Researcher: The target is the CRISPR-associated endoribonuclease Cas2 from Porphyromonas, possibly a single domain of it, and the binder is a nanobody.

Target: MSSKILIAYDISSHRCRQRVAKSLENYGIRVNKSVFICTIKTENQLNSLLDTFRPIISRKDSLFILPLCSRCYANAWFEEKKYSPKSRRKRKTKII

Starting nanobody: QVQLQESGGGLVQAGGSLRLSCAASGRTFGLQAVGWFRQAPGKEREFVATIFSIKNSRYYTDSVKGRFTISRDNAKNTVYLQMNSLKPDDTAVYYCAAGLIIRVNFDYEDRYQYWGQGTQVTVSS

Here is the predicted structure of the unmutated complex.
């Protein structure tokens, strides 16, 4: 299992949502409005992340963690114009 | 789907030990969390411990920390709860529960989609 995880959330309180996002920036990159891809290498890092979020999140809020396998992460597409590696690969192939 | 079968319950004297097993069968490849809840007579079912697929991270309710250990045997699709230094207050039906995703609020029952039928643990004085 790779150290990459996807974290997605739906948090009602604007203030709580901003606190979660700010904390997640310490672990990874935002890839969508409420979605981050983070690097969590150790059990202690995961526990620290969970301990930070549990008091912020109410029962009606959603925050979940999905581990990404190495193949899944390597094949991911990012919706930023200059960061779509598969699109660039296809164009290089066509030139040849 | 997924079937969970608990085993290892029984009668033990205070200070003793028991090892509970939760064997998972069926479409188990998607399970991301496996944990234990317990229900004492006349009480609400409460969270005991959970183990996650990511980094084998483990969480325990405060009353069992240092006494209970949750572990996993991936080859057997089985999760264990080693219960040491048992107290009469640990008397309960213990339920295995499994979830398809890791949730931050993992101590709520509605975060787990699959449940076993329970195994009785009785700790006498």
């Amino acid at each position: 299992m790779s150290s990459k995880i996807l974290i997605a959330y739906d948090i009602s309180s604007h203030r709580c949502r901003q606190r979660v996002a700010k904390s997640l920036e310490n672990y990874g990159i935002r890839v969508n409005k409420s979605v981050f891809i983070c690097t969590i290498k150790t059990e202690n890092q995961l526990n620290s992340l969970l301990d930070t979020f549990r008091p912020i999140i109410s029962r009606k809020d959603s925050l979940f963690i999905l581990p990404l396998c190495s193949r899944c992460y390597a094949n991911a597409w990012f919706e930023e114009k200059k960061y779509s590696p598969k699109s660039r690969r296809k164009r290089k192939t066509k030139i040849i | 789907q997924v079937q969970l079968q608990e085993s290892g319950g029984g009668l033990v004297q205070a200070g003793g030990s028991l090892r509970l097993s939760c064997a998972a069968s069926g479409r188990t490849f998607g399970l991301q969390a496996v944990g234990w809840f317990r229900q004492a007579p006349g009480k609400e079912r409460e969270f005991v411990a959970t183990i996650f697929s990511i980094k084998n991270s483990r969480y325990y309710t405060d009353s069992v920390k240092g006494r209970f250990t949750i572990s996993r045997d991936n080859a057997k699709n089985t999760v264990y709860l080693q219960m040491n230094s048992l107290k009469p207050d640990d008397t309960a039906v213990y339920y295995c529960a499994a979830g398809l995703i890791i949730r931050v609020n993992f101590d709520y029952e509605d975060r787990y989609q699959y449940w076993g039928q329970g195994t009785q643990v009785t700790v006498s004085s």

How does it sit?

Modeller: Every structure and binding outcome here is a computer prediction, not a measurement. Numbering runs sequentially along each chain, without an antibody scheme. CDR2 lies against the target's Lys41, Glu43, Asn47 and Leu50. CDR3 pairs backbones with the target strand at Leu63 and Ile65, and forms salt bridges with the target's Arg54 and Arg59.

Researcher: The first round is p.Ile54Lys, in CDR2, where isoleucine touches the target's Ile5. What happens?

Modeller: Predicted binding is reduced, and no reliable pose emerges. A charge probably suits this nonpolar contact poorly.

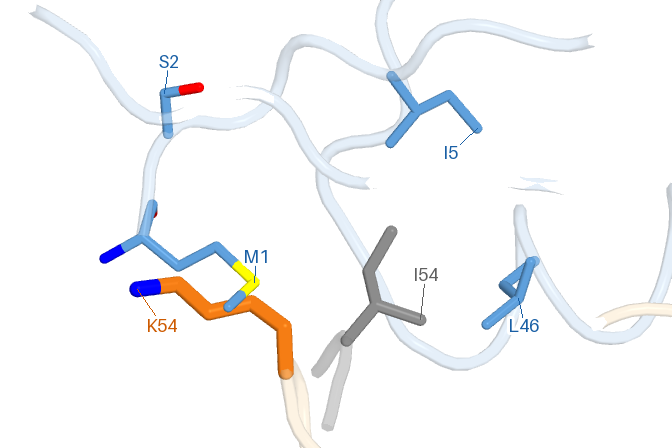
Binder edit p.Ile54Lys overlaid on the earlier pose near target Ile5 and Leu46, with the old side chain gray, the new one orange and target residues blue. In every panel, a dashed line is a polar contact in that particular model; the text follows the consensus of the predictions, so the two can differ.

Researcher: Its neighbour Ser53 only grazes the target's Pro67. What about p.Ser53Asn?

Modeller: Predicted binding is essentially unchanged, so the incumbent stays. Asparagine finds no lasting contact, although binder Arg103 gains a hydrogen bond to target Ser62.

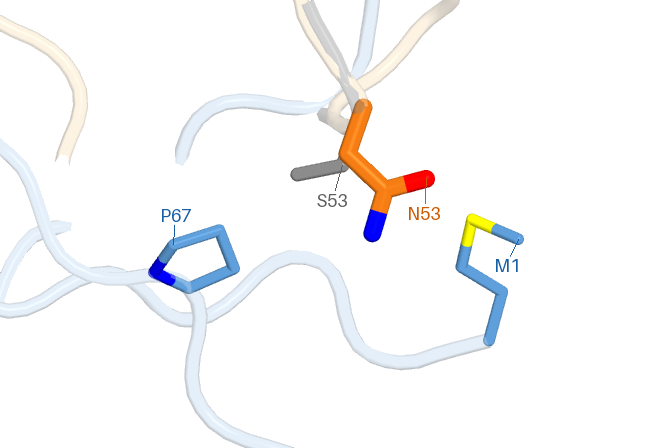
Binder edit p.Ser53Asn near target Met1 and Pro67.

Researcher: And p.Ser53Gly, at the same spot?

Modeller: It comes out behind in the prediction, with its placement uncertain. Serine's faint contact doesn't explain that; glycine may make the loop too flexible.

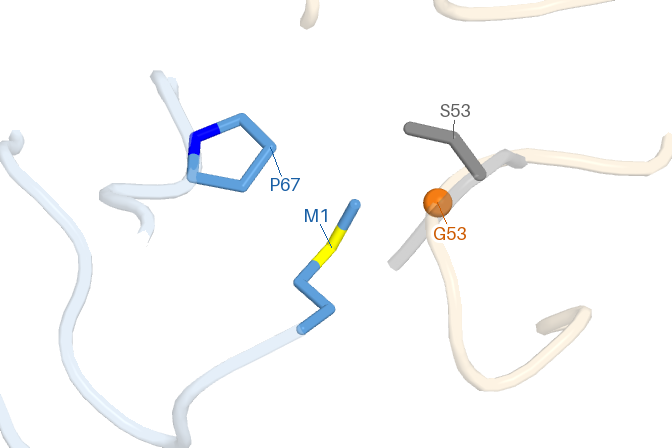
Binder edit p.Ser53Gly overlaid on the earlier pose near target Met1 and Pro67.

Researcher: CDR2's Lys55 hydrogen-bonds to the target's Lys41 backbone and leans on Lys41 and Glu43. How does p.Lys55Phe fare?

Modeller: Predicted affinity increases greatly, making this the incumbent. The ring spreads across target Ile40, Lys41, Thr42, Glu43 and Leu46, and that broad packing probably outweighs the lost bond. Binder Ser57, Arg103 and Arg111 also gain hydrogen bonds.

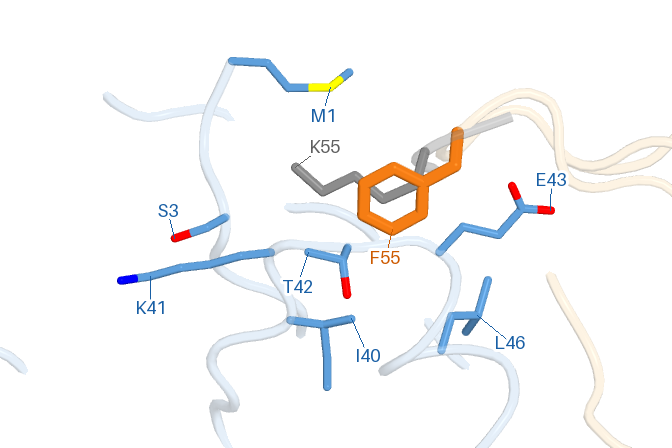
Binder edit p.Lys55Phe beside target Ile40, Lys41, Thr42, Glu43 and Leu46.

Researcher: In CDR3, Asp110 forms a salt bridge with target Arg59. What does p.Asp110Glu do?

Modeller: The modelled interaction holds about level, and aspartate stays. Glutamate makes the same bridge, so either length seems to serve.

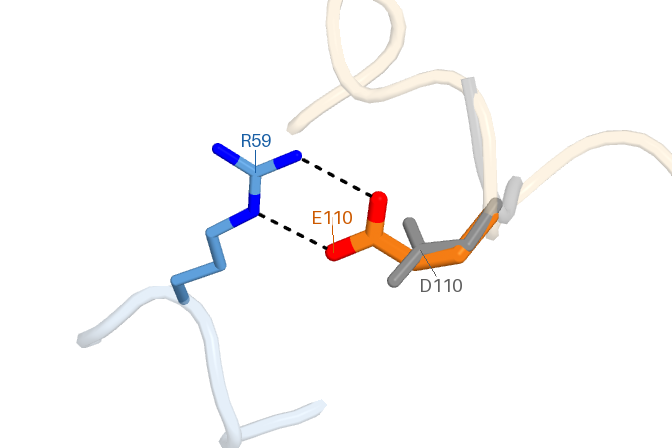
Binder edit p.Asp110Glu beside target Arg59.

Researcher: Next is p.Tyr59Met. This CDR2 tyrosine hydrogen-bonds to target Asn47 and rests on Leu50.

Modeller: The modelled interaction gets weaker. Methionine still reaches Leu50 but loses the bond to Asn47, suggesting that this helix rewards polar as well as nonpolar contact.

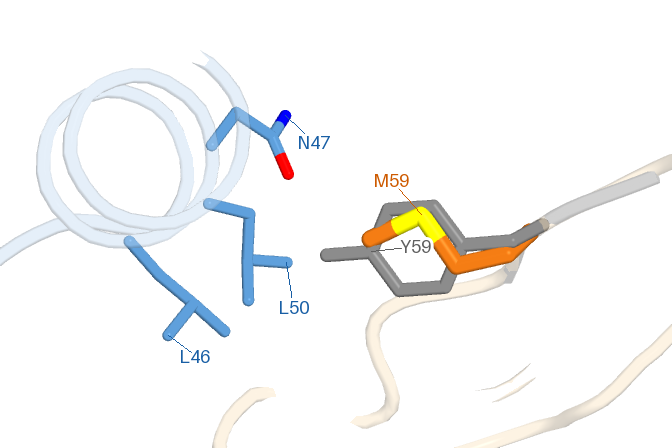
Binder edit p.Tyr59Met beside target Leu46, Asn47 and Leu50.

Researcher: What about p.Phe55Asn, replacing the ring that covers target Ile40 through Glu43 and Leu46?

Modeller: Predicted affinity decreases sharply. Asparagine touches only Glu43, and binder Ser57 and Val104 lose hydrogen bonds. With lysine also inferior, a large hydrophobic face looks important here.

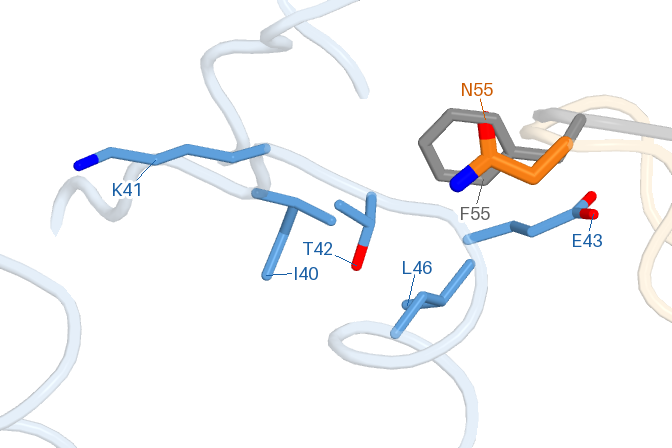
Binder edit p.Phe55Asn near target Ile40, Lys41, Thr42, Glu43 and Leu46.

Researcher: CDR3's Ile101 lies against target Phe64. And with p.Ile101Val?

Modeller: Predicted binding is improved, and valine joins the incumbent. It keeps the Phe64 contact, while binder Gln32 now meets target Leu66. The smaller side chain may let the loops settle closer.

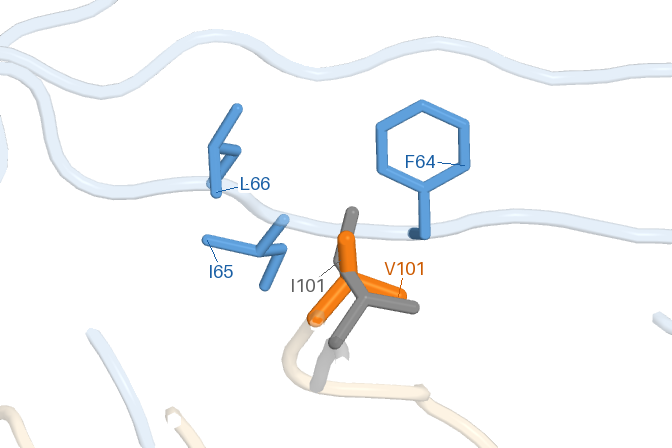
Binder edit p.Ile101Val beside target Phe64, Ile65 and Leu66.

Researcher: Then p.Val101Phe puts a ring opposite that same Phe64. The result?

Modeller: It falls behind in the prediction. The ring contacts target Phe64 and Leu66, and binder Ile102 reaches target Pro67, but binder Asp110 loses its salt bridge. Extra bulk may displace CDR3, consistent with valine outdoing isoleucine.

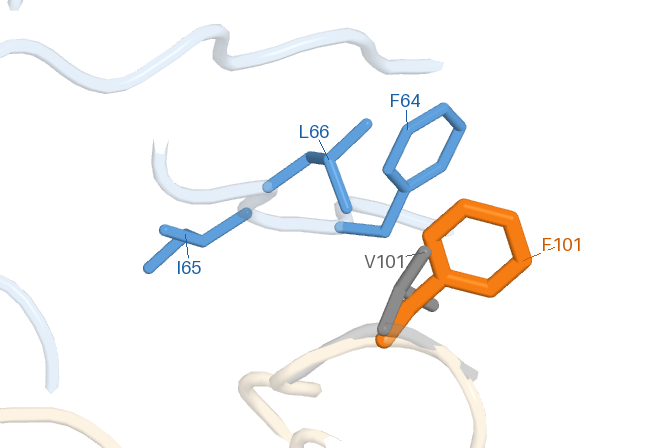
Binder edit p.Val101Phe beside target Phe64, Ile65 and Leu66.

Researcher: CDR2's Phe52 now just brushes target Leu46 and Leu50. What comes of p.Phe52Ala?

Modeller: Predicted affinity decreases. Alanine has no persistent target contact. The ring may support the surrounding loops, beyond its light touch on the target.

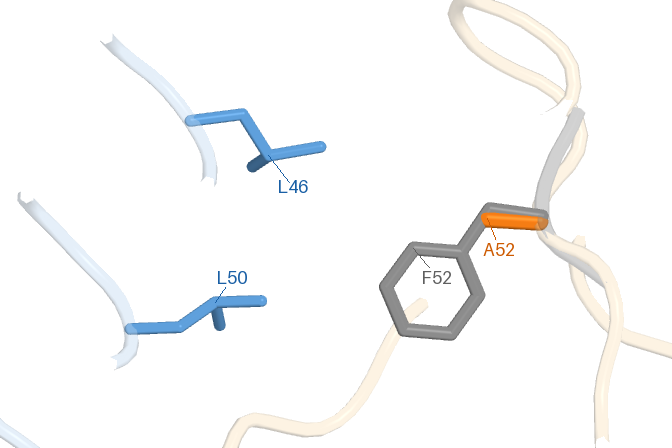
Binder edit p.Phe52Ala near target Leu46 and Leu50.

Researcher: Ser57, also in CDR2, touches and hydrogen-bonds to target Glu43. How about p.Ser57Ala?

Modeller: Predicted binding is about the same, and serine is retained. Alanine still sits against Glu43, so the hydrogen bond apparently adds little.

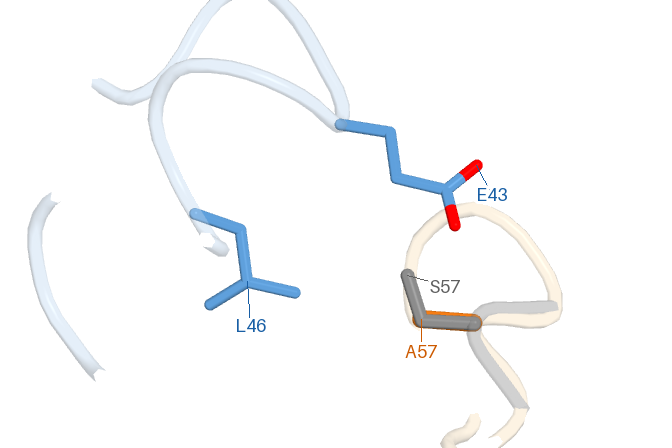
Binder edit p.Ser57Ala beside target Glu43 and Leu46.

Researcher: In CDR1, Gln32 rests against target Leu66 and Pro67. What does p.Gln32Leu give?

Modeller: A weaker modelled interaction. Leucine keeps Pro67 but loses Leu66. Glutamine's reach may matter more here than hydrophobicity.

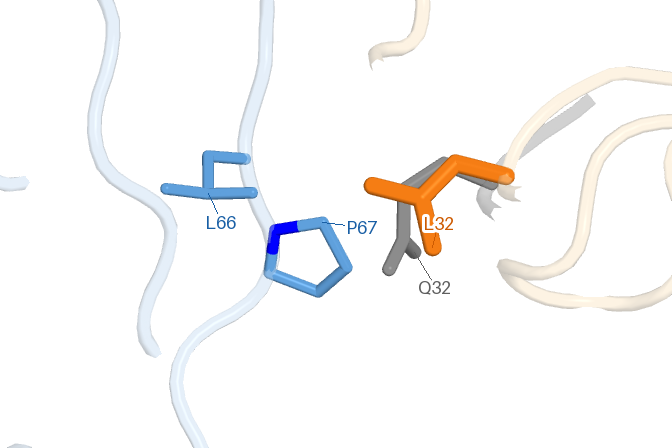
Binder edit p.Gln32Leu near target Leu66 and Pro67.

Researcher: CDR3's Leu100 skims target Leu66. And p.Leu100Ala?

Modeller: Predicted affinity hardly moves, so the incumbent stands. Alanine's contact is similarly marginal, and binder Val104 loses touch with target Phe53. This side chain seems peripheral.

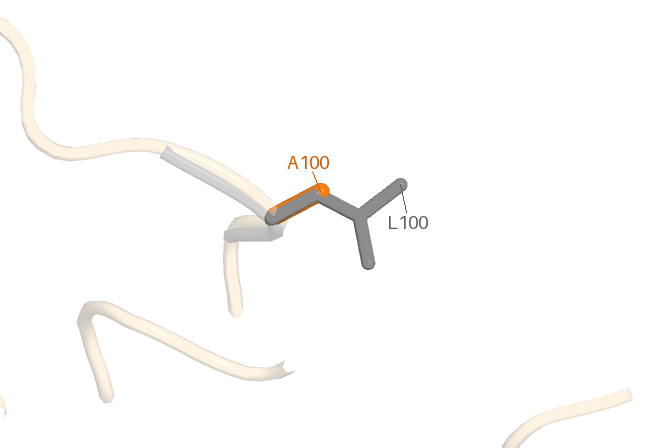
Binder edit p.Leu100Ala, with no target residue close enough to draw.

Researcher: Asn105, in CDR3, has faint contacts with target Arg54, Ile57 and Ser58. What about p.Asn105Arg?

Modeller: It comes out roughly even in the prediction and isn't kept. Arginine lies along target Arg54 and Ile57 and bonds to the Arg54 backbone. However, binder Val104 loses its hydrogen bond to Arg54, and binder Asp107 its salt bridge. The gains and losses plausibly cancel.

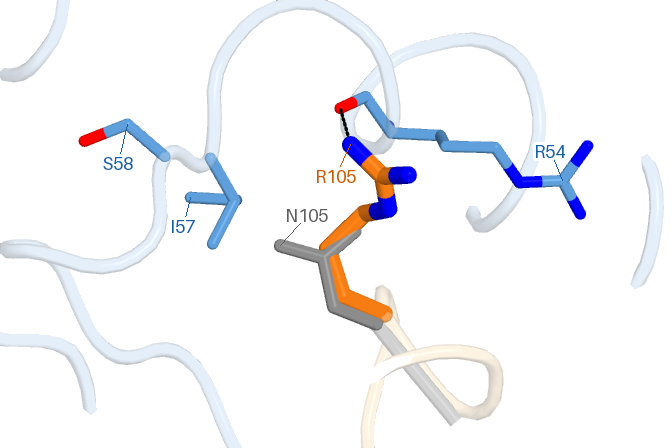
Binder edit p.Asn105Arg beside target Arg54, Ile57 and Ser58.

Researcher: CDR3's Ile102 touches target Ile65, and their backbones pair. How does p.Ile102Phe do?

Modeller: Predicted binding is reduced, although the pairing survives and the ring also reaches target Leu46 and Leu50. The contacts don't explain this; perhaps beta-branched isoleucine better suits a strand.

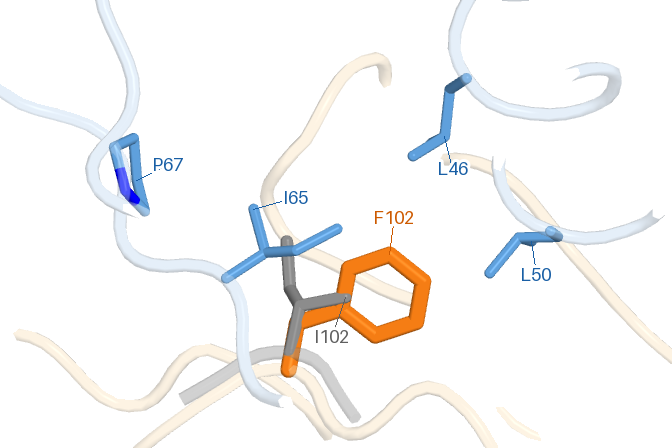
Binder edit p.Ile102Phe beside target Leu46, Leu50, Ile65 and Pro67.

Researcher: Val104, in CDR3, nestles among target Leu50, Phe53, Arg54, Ile57 and Leu63, with a backbone hydrogen bond to Arg54. What follows from p.Val104Asp?

Modeller: Predicted affinity decreases steeply, and there is no trustworthy pose. Burying a carboxylate in this largely hydrophobic pocket is probably too costly, even near an arginine.

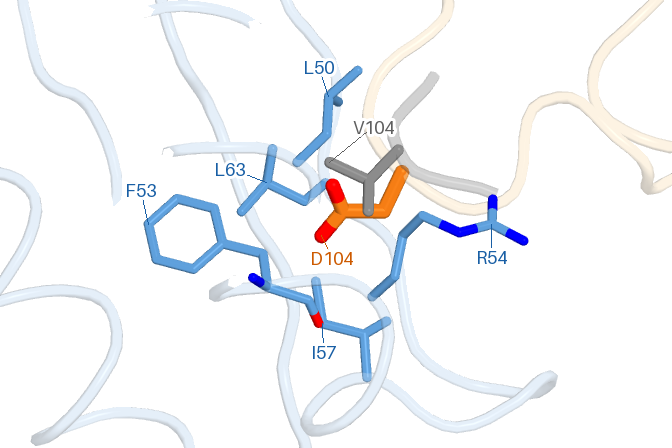
Binder edit p.Val104Asp overlaid on the earlier pose among target Leu50, Phe53, Arg54, Ile57 and Leu63.

Researcher: Back at the salt bridge to target Arg59, what does p.Asp110Tyr do?

Modeller: The modelled interaction gets much weaker. Tyrosine scarcely reaches Arg59, and binder Arg111 loses its hydrogen bond to that residue's backbone. Since glutamate is tolerated, lost charge or added bulk is the likely cause.

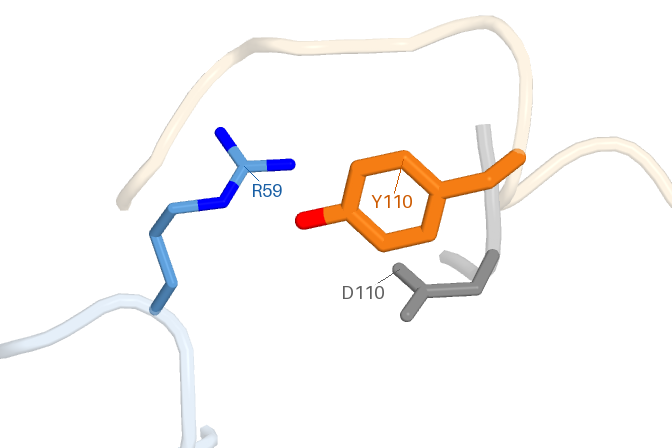
Binder edit p.Asp110Tyr near target Arg59.

Researcher: CDR3's Arg103 hydrogen-bonds to target Ser62 and lies on Phe64. What about p.Arg103Tyr?

Modeller: It comes out ahead in the prediction and becomes the incumbent. Tyrosine rests against Ser62 and Phe64 without the hydrogen bond, and binder Val104 loses contact with target Phe53. An uncharged ring may cover this strand surface better.

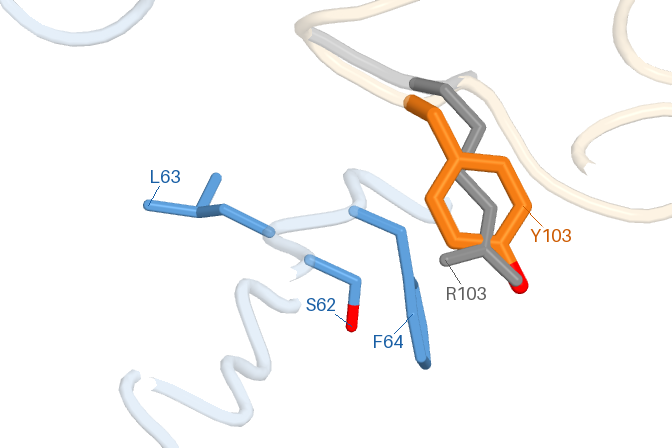
Binder edit p.Arg103Tyr beside target Ser62, Leu63 and Phe64.

Researcher: Which design is best overall?

Modeller: The one carrying p.Lys55Phe + p.Ile101Val + p.Arg103Tyr. Its predicted binding is far better than the starting design's, and its modelled interface is confident.

Final nanobody: QVQLQESGGGLVQAGGSLRLSCAASGRTFGLQAVGWFRQAPGKEREFVATIFSIFNSRYYTDSVKGRFTISRDNAKNTVYLQMNSLKPDDTAVYYCAAGLVIYVNFDYEDRYQYWGQGTQVTVSS

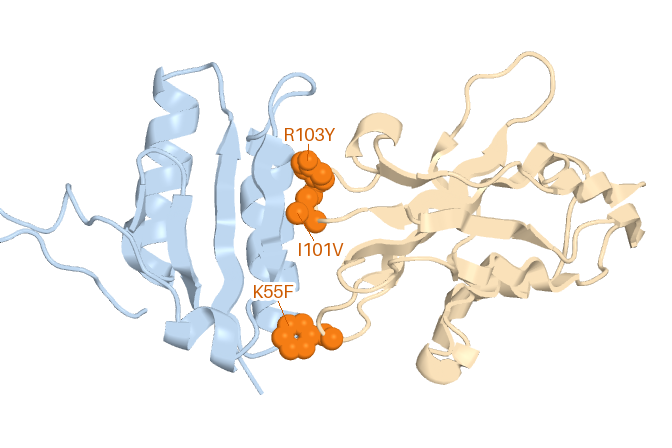
The final complex, with the target pale blue, the binder pale orange and side chains that differ from the start as orange spheres.

Researcher: So what does this target want from a binder?

Modeller: The predictions favor well-fitted, mostly hydrophobic packing around a backbone pairing with the target strand. In CDR2, that means phenylalanine at 55 over the target's Ile40 to Leu46 patch, Phe52 and Ile54 by target Leu46, and Tyr59 bonding to target Asn47. CDR1's Gln32 covers target Leu66 and Pro67.

In CDR3, they favor compact, branched residues at 101, 102 and 104, the last tucked against target Leu50 and Leu63, with tyrosine at 103 over target Phe64. Binder Asp107 pairs with target Arg54. An acidic residue is also preferred at binder position 110, although its salt bridge isn't evident in the final model.

Binder positions 57, 100 and 105 tolerate the edits tried. The predictions argue against lysine at 54, aspartate at 104, glycine at 53, giving up the rings at 52, 55 or 59, and adding rings at 101, 102 or 110.